Reshaping an antibody interface on PhnA

The surface this antibody covered on the bacterial protein PhnA had two main parts: a loop in which lysines mingled with hydrophobic residues, and a neighboring strand with backbone available for pairing. The binder was an Fv, with a heavy chain (HC) and a light chain (LC).

Target sequence: MEPRDASGHILQDGDSVTLAKDLKVKGMPKVLKRGETLKNIKVESDTSIECKIGKSTISVIAAFVKKKK

Starting antibody: VH: QVQLQQSGAELVRPGASVTLSCKASGYSITDSAVHWVKQTPVHGLEWIGTIVIIYRLTAYNQKFKGKAILTAGKSSSTAYMELRSLTSEDSAVYYCTGQAGEEIYWGQGTLVTVSA VL: DVVMTQTPLSLPVSLGDQASISCRSSQSLLDDDGDNQLHWYLQKPGQSPNLLIYKASNRASGVPDRFSGSGSGTDFTLKISRVEAEDLGVYFCSQTFEIPLTFGGGTKLEIK

Predicted structure:
Amino acid sequence: MEPRDASGHILQDGDSVTLAKDLKVKGMPKVLKRGETLKNIKVESDTSIECKIGKSTISVIAAFVKKKK
Amino acid sequence: QVQLQQSGAELVRPGASVTLSCKASGYSITDSAVHWVKQTPVHGLEWIGTIVIIYRLTAYNQKFKGKAILTAGKSSSTAYMELRSLTSEDSAVYYCTGQAGEEIYWGQGTLVTVSA
Amino acid sequence: DVVMTQTPLSLPVSLGDQASISCRSSQSLLDDDGDNQLHWYLQKPGQSPNLLIYKASNRASGVPDRFSGSGSGTDFTLKISRVEAEDLGVYFCSQTFEIPLTFGGGTKLEIK
Repeated sequence: MEPRDASGHILQDGDSVTLAKDLKVKGMPKVLKRGETLKNIKVESDTSIECKIGKSTISVIAAFVKKKK
Repeated sequence: QVQLQQSGAELVRPGASVTLSCKASGYSITDSAVHWVKQTPVHGLEWIGTIVIIYRLTAYNQKFKGKAILTAGKSSSTAYMELRSLTSEDSAVYYCTGQAGEEIYWGQGTLVTVSA
Repeated sequence: DVVMTQTPLSLPVSLGDQASISCRSSQSLLDDDGDNQLHWYLQKPGQSPNLLIYKASNRASGVPDRFSGSGSGTDFTLKISRVEAEDLGVYFCSQTFEIPLTFGGGTKLEIK
């Protein structure tokens, strides 16, 4: 089953997303703050997505992002 | 009063796995990023990855993707790092770090020694 | 990746001297809130790194005022106005602007 974003939209490989909410997390690198776009995601599981940024890989549950576009 | 208390030194054999822990006190771990850092004489300080509990987010340095697995227990206020398929190159001191207010705190470090 | 270059690698001093350590980043660390995401640490022998300066110029709690940080963008300096024995150890700069988080190679402050 495909993961769904914070609004219930299905996420697929290649989608772009943003973090759905800025919860004022302390120590958060700028590239991971609300408003930043995670591009070219890869579906990791039925609840999570993966994204590469340079030489780093990010994994986050789908319910905390919003599909862009 | 803010403290990150890390688990004790590990002496392990090649090919094994080990899990290191980092318990936070004096602040909330759930809305703070916890970073893991490796220190060796040869490479200095290297970022391994970050876990952010409230977003269920992990970020890894590609060099350590597959080597390190970051998890956390929200109720126990503890972050964990599993190191897999250990080799002598994994022998190092490992730190966790976190932020409370504007200031950054480091655990005391955990020495991992991988010896045949 | 942001490369952090520290100079010098070794800084021999006499007690009471002024010391100056440089940290240069391969890209700007100044964020859109006007904060430089550059931090300074001291690691004393046998200890973990301890925060001295956060966001380029702010002294952490309990850090003596003989420590000061300056600079913006790509060029940063840590100064110690009068070196004391408790100041000896290895100094690191680090950046938290971008992942991977990166560190300078360290500057060993030691008695000549």

All structures and effects on binding were computed, and none was measured. Numbering runs sequentially along each chain, with no antibody scheme applied. Binder residues carry HC or LC, and unprefixed residues belong to the target.

At the start, HC A33, HC H35 and HC Q99 held the loop at K26 and G27, while HC T58 and HC Y60 paired with the strand backbone at S59 and T57. Each candidate was built on, and compared with, the best design so far, which we call the reference.

The first candidate, HC R56S, left predicted binding about the same. Serine rested against I61 as arginine had, suggesting that this contact did not need a long, charged side chain. HC Y55 lost touch with L19 and M28, and the reference stayed in place.

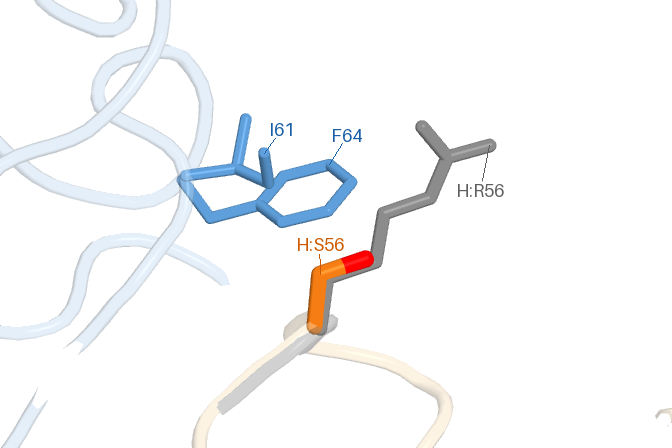
HC R56S near target I61 and F64, with the old side chain gray, the new one orange and target residues blue, as in all close-ups. Dashes in these pictures mark polar contacts in a single prediction; a bond that most other predictions lack is treated as absent in the text.

With HC I54F, the modelled interaction was essentially unchanged. Isoleucine had leaned on L23, whereas the larger ring only skimmed K21, L23 and F64. The extra hydrophobic surface apparently found no snug home, and the swap was dropped.

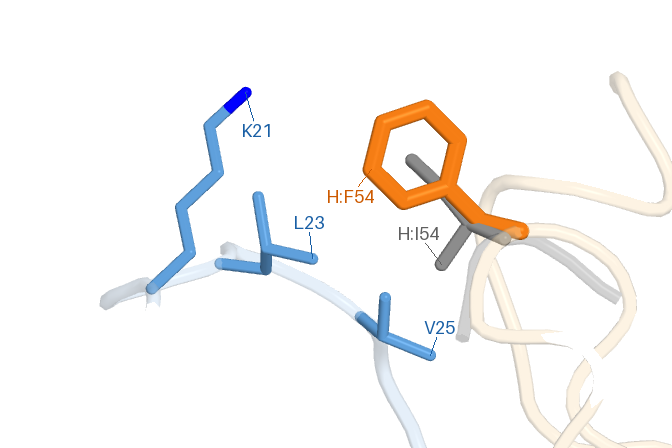
HC I54F beside target K21, L23 and V25.

HC S32H/R56Y was expected neither to help nor to hurt, and was set aside. Tyrosine added F64 to the existing I61 contact, but histidine gave up serine's contact with K26, and HC Y55 left M28. Gains and losses may have cancelled.

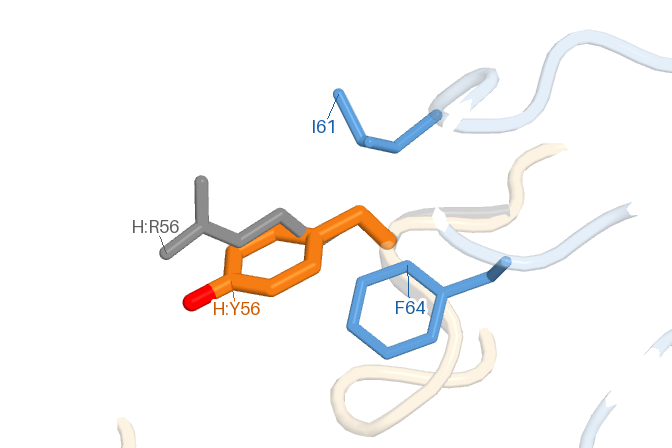
HC R56Y with target I61 and F64.

Next came HC S32G/R56Y with LC D32N, which made no real difference to predicted binding. Tyrosine again reached I61 and F64. Glycine only brushed the loop, and neutral asparagine lost aspartate's salt bridge to K30. Neither tyrosine candidate tested that swap alone, and we still had our starting reference.

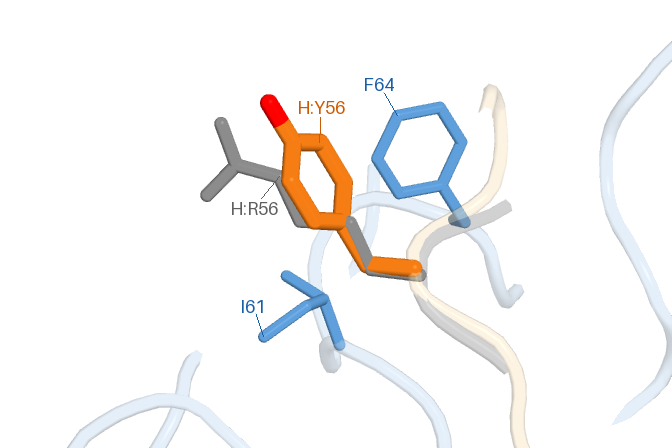
HC R56Y against target I61 and F64.

LC P100M was predicted to strengthen binding greatly and became the reference. Proline had grazed S56, and methionine merely grazed K55. HC Q62 gained contact with S56, but HC Y55 lost L19 and K21, and LC F97 lost its backbone hydrogen bond to K30. These contacts did not explain the gain. Possibly, removing proline's rigid ring let this loop settle differently.

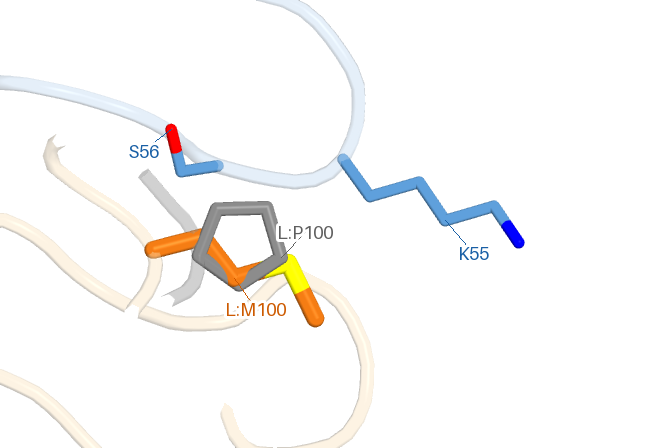
LC P100M near target K55 and S56.

HC A59G left the modelled interaction level and was not kept. Removing the methyl group loosened the contact with I58. Perhaps in compensation, HC Y55 regained L19 and hydrogen-bonded to the L23 backbone, while LC F97 recovered its bond to K30.

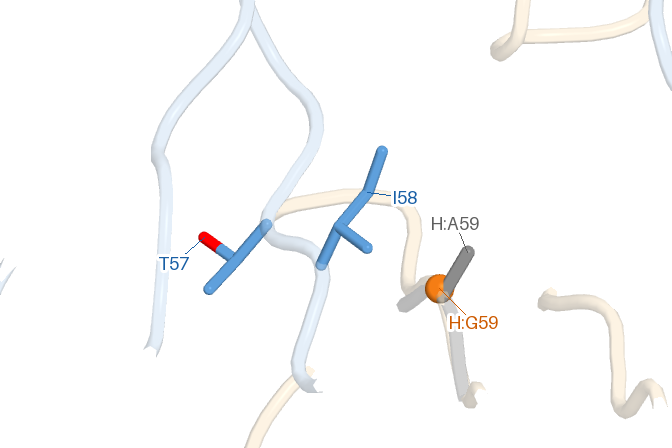
HC A59G beside target T57 and I58.

For HC T58L with LC D33Y, the prediction was again little change, so the reference stood. Leucine preserved the backbone bond to S59. Tyrosine gave up a salt bridge to K30, LC D32 came near the like-charged E36, and HC H35 lost its bond to G27. The contacts did not show why these apparent setbacks were tolerated.

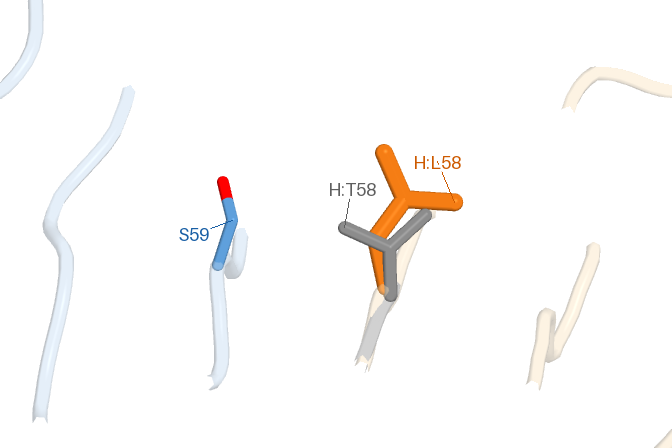
HC T58L opposite target S59.

HC I54K with LC E98S/L101H was predicted to strengthen binding, and all three swaps were carried forward. Lysine lay lightly against V25, where isoleucine had brushed F64. Serine skimmed P29 as glutamate had, and histidine just reached G27, where leucine had had no steady partner. Such faint contacts offered no clear explanation, and no single swap could take the credit.

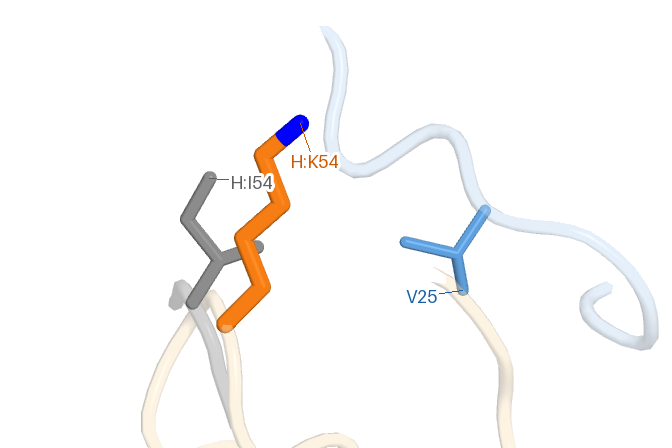
HC I54K next to target V25.

HC R56S was then tried on this reference, and the modelled interaction got stronger, so serine was adopted. The I61 contact persisted. Next door, HC Y55 gained contact with K24 and a hydrogen bond to its backbone, while LC D1 met K55. A smaller neighbor may have let the tyrosine settle, but only in this setting, since the same swap had been neutral earlier.

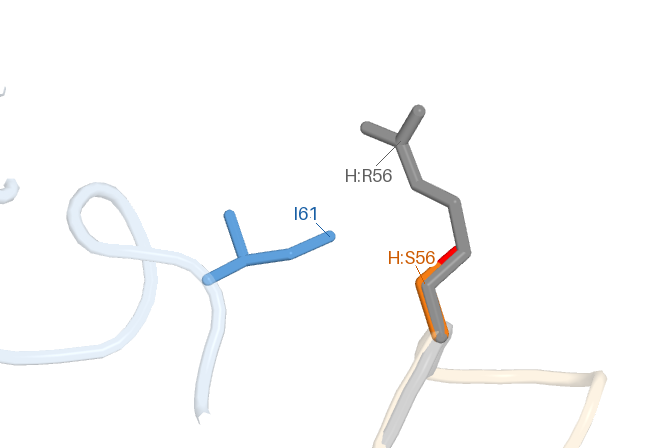
HC R56S alongside target I61.

HC K54I with LC M100P, restoring two starting residues, was predicted to weaken binding sharply and was rejected. Isoleucine contacted L23 in place of V25, and proline surrendered the K55 contact that methionine had by then established. Despite some new packing elsewhere, HC S32 lost K26, HC A33 lost M28 and HC W47 lost S56. This fitted the earlier benefit of methionine, although the two reversals could not be separated.

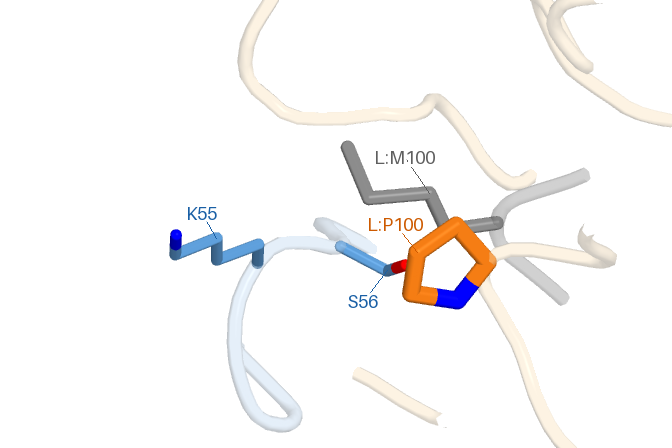
LC M100P near target K55 and S56.

Predicted binding held steady with HC D31E and LC F97Y, and neither was retained. Glutamate lost the backbone hydrogen bond that aspartate had made to K26, and HC Y55 slipped off K24. Tyrosine, like phenylalanine, only grazed P29, so its added hydroxyl seemed to offer little.

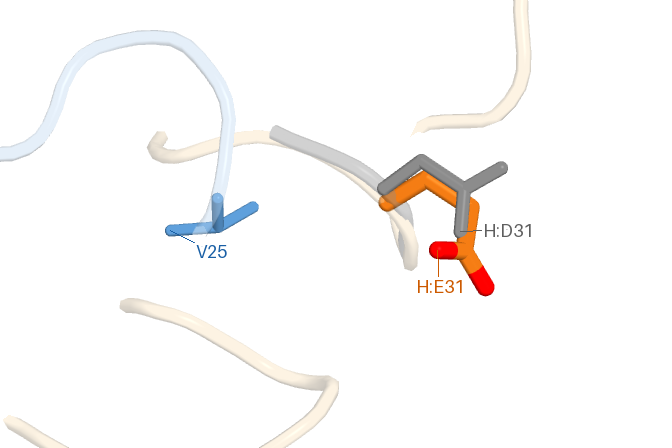
HC D31E beside target V25.

HC D31Q alone also had no appreciable predicted effect, leaving the reference intact. It too lost the K26 backbone bond and merely skimmed V25 and K26. Taken together, the two candidates suggested that neither this bond nor a negative charge here was essential.

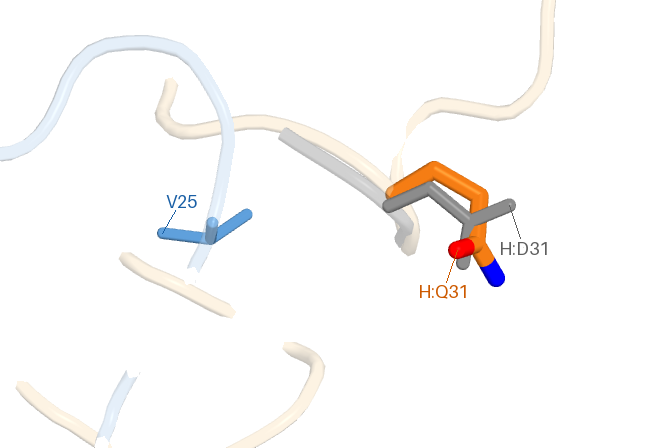
HC D31Q close to target V25.

With HC T58I, the modelled interaction got much weaker, and threonine stayed. The backbone bond to S59 survived and LC I99 gained I53, but LC D32 lost a salt bridge to K33 and LC D33 lost contact with K30. Those losses on the other chain hinted at a shift of the whole binder. Losing the hydroxyl was an incomplete explanation, because leucine had been tolerated in an earlier combination.

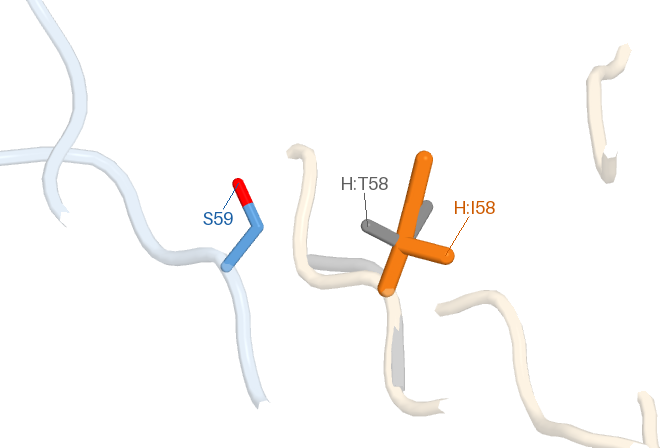
HC T58I opposite target S59.

HC S32Y/T58N was expected to hurt considerably and was discarded. Tyrosine kept the K26 contact and asparagine kept the S59 backbone bond. However, HC A33 and HC H35 both lost their hold on G27, and HC Y55 left K24. The bulky ring may have displaced the target loop, though either swap could have been responsible.

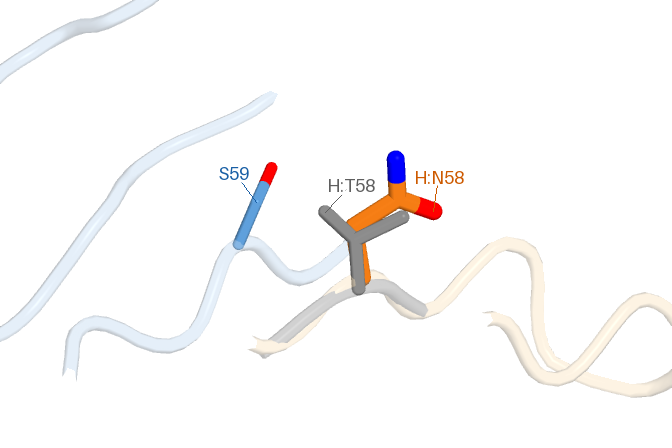
HC T58N facing target S59.

HC G101L with LC D32N weakened predicted binding and went no further. Leucine brushed K26 just as glycine had, while asparagine forfeited the salt bridge to K33. HC Q99 gained contact with G27. Lost charge pairing or lost glycine flexibility might have mattered, but LC D32N had also appeared in a neutral candidate.

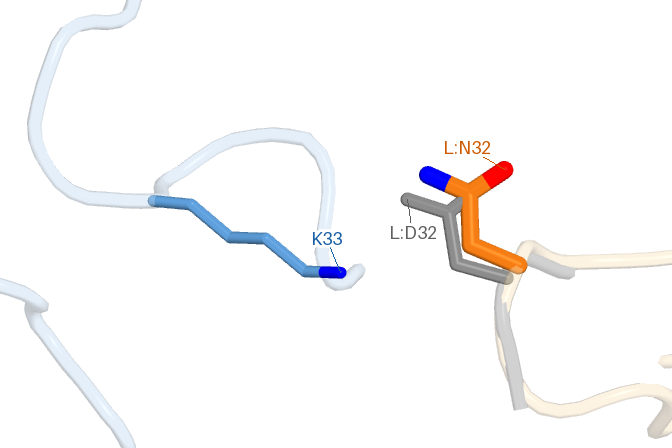
LC D32N near target K33.

The combination of HC K54R/S56I and LC I99L made the modelled interaction far weaker, so the reference held. Arginine lost V25 and found no steady partner, while the new isoleucine kept I61. LC I99 had nestled among P29, V31, L32 and I58, but leucine retained only P29. HC A33 also left G27, and HC Y55 left K24. Leucine's different branching may have fitted this hydrophobic patch poorly, though it was never tested alone.

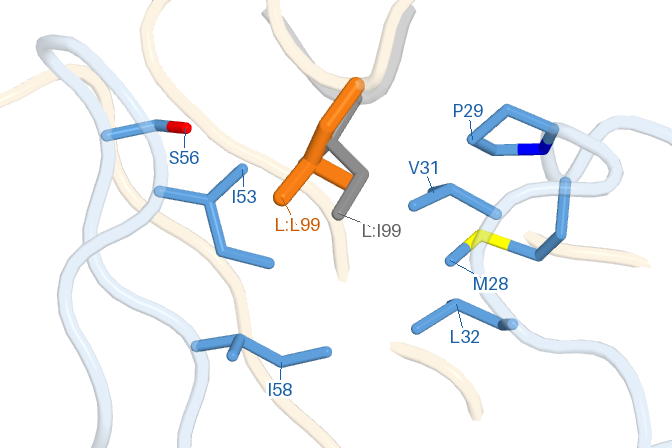
LC I99L among target M28, P29, V31, L32, I53, S56 and I58.

HC E102D produced no meaningful change in predicted binding and was not adopted. Aspartate, shorter by a methylene, no longer formed glutamate's salt bridge to K26. That bridge apparently contributed little, as is common for ion pairs exposed to water.

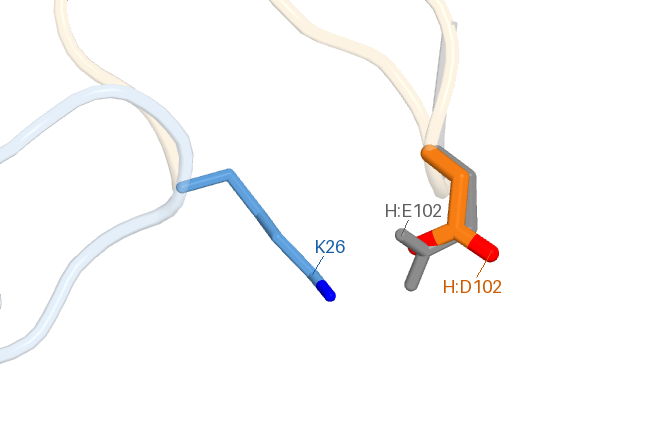
HC E102D beside target K26.

HC V52A/L57Y was predicted to strengthen binding and became the reference. Alanine released V25 but kept M28. Where leucine had made only glancing contacts, tyrosine settled against M28, L32, I58 and V60. LC D31 gained a salt bridge to K30 and LC I99 reached I53, while LC D33 lost some packing with K30. Shrinking one side chain plausibly made room for the other to span the hydrophobic surface between loop and strand, but only the pair was tested.

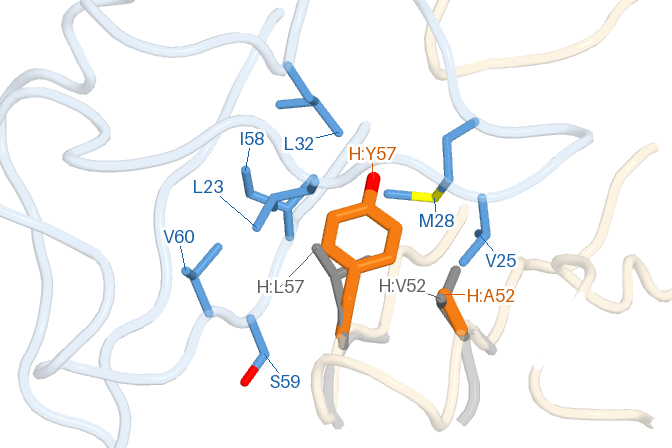
HC L57Y and HC V52A with target L23, V25, M28, L32, I58, S59 and V60.

That candidate was the best overall, carrying HC V52A/I54K/R56S/L57Y and LC E98S/P100M/L101H. It was predicted to bind far more strongly than the start, and its modelled interface was confident.

Final antibody: VH: QVQLQQSGAELVRPGASVTLSCKASGYSITDSAVHWVKQTPVHGLEWIGTIAIKYSYTAYNQKFKGKAILTAGKSSSTAYMELRSLTSEDSAVYYCTGQAGEEIYWGQGTLVTVSA VL: DVVMTQTPLSLPVSLGDQASISCRSSQSLLDDDGDNQLHWYLQKPGQSPNLLIYKASNRASGVPDRFSGSGSGTDFTLKISRVEAEDLGVYFCSQTFSIMHTFGGGTKLEIK

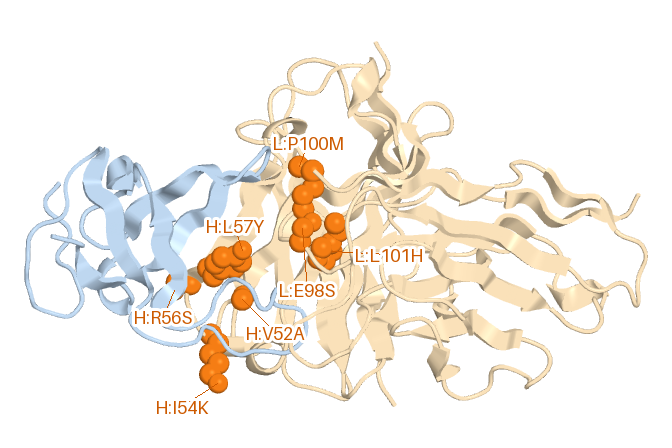
The final complex, with the target pale blue, the binder pale orange and side chains that differ from the start as orange spheres.

So what does this target want from a binder? The predictions favor backbone pairing at both parts of the site: HC A33 with K26 on the loop, and HC T58, HC Y60 and HC Q62 with S59, T57 and K55 along the strand edge. They favor well-fitted hydrophobic side chains in between, with HC Y57 and a small HC A52 around M28, and LC I99 against V31, I53 and I58. HC Y55 covers L23 through V25 and F64, with a small serine beside it at HC 56. At LC 100, methionine in place of proline gave the clearest gain from a single swap.

Aspartates at LC 31 to 33 complement K30 and K33, although individual salt bridges were sometimes dispensable, and HC 31 tolerated other polar residues. The predictions argue against proline at LC 100 and isoleucine at HC 58. More tentatively, since these came in combinations, they discourage leucine at LC 99 or HC 101, and tyrosine at HC 32 together with asparagine at HC 58.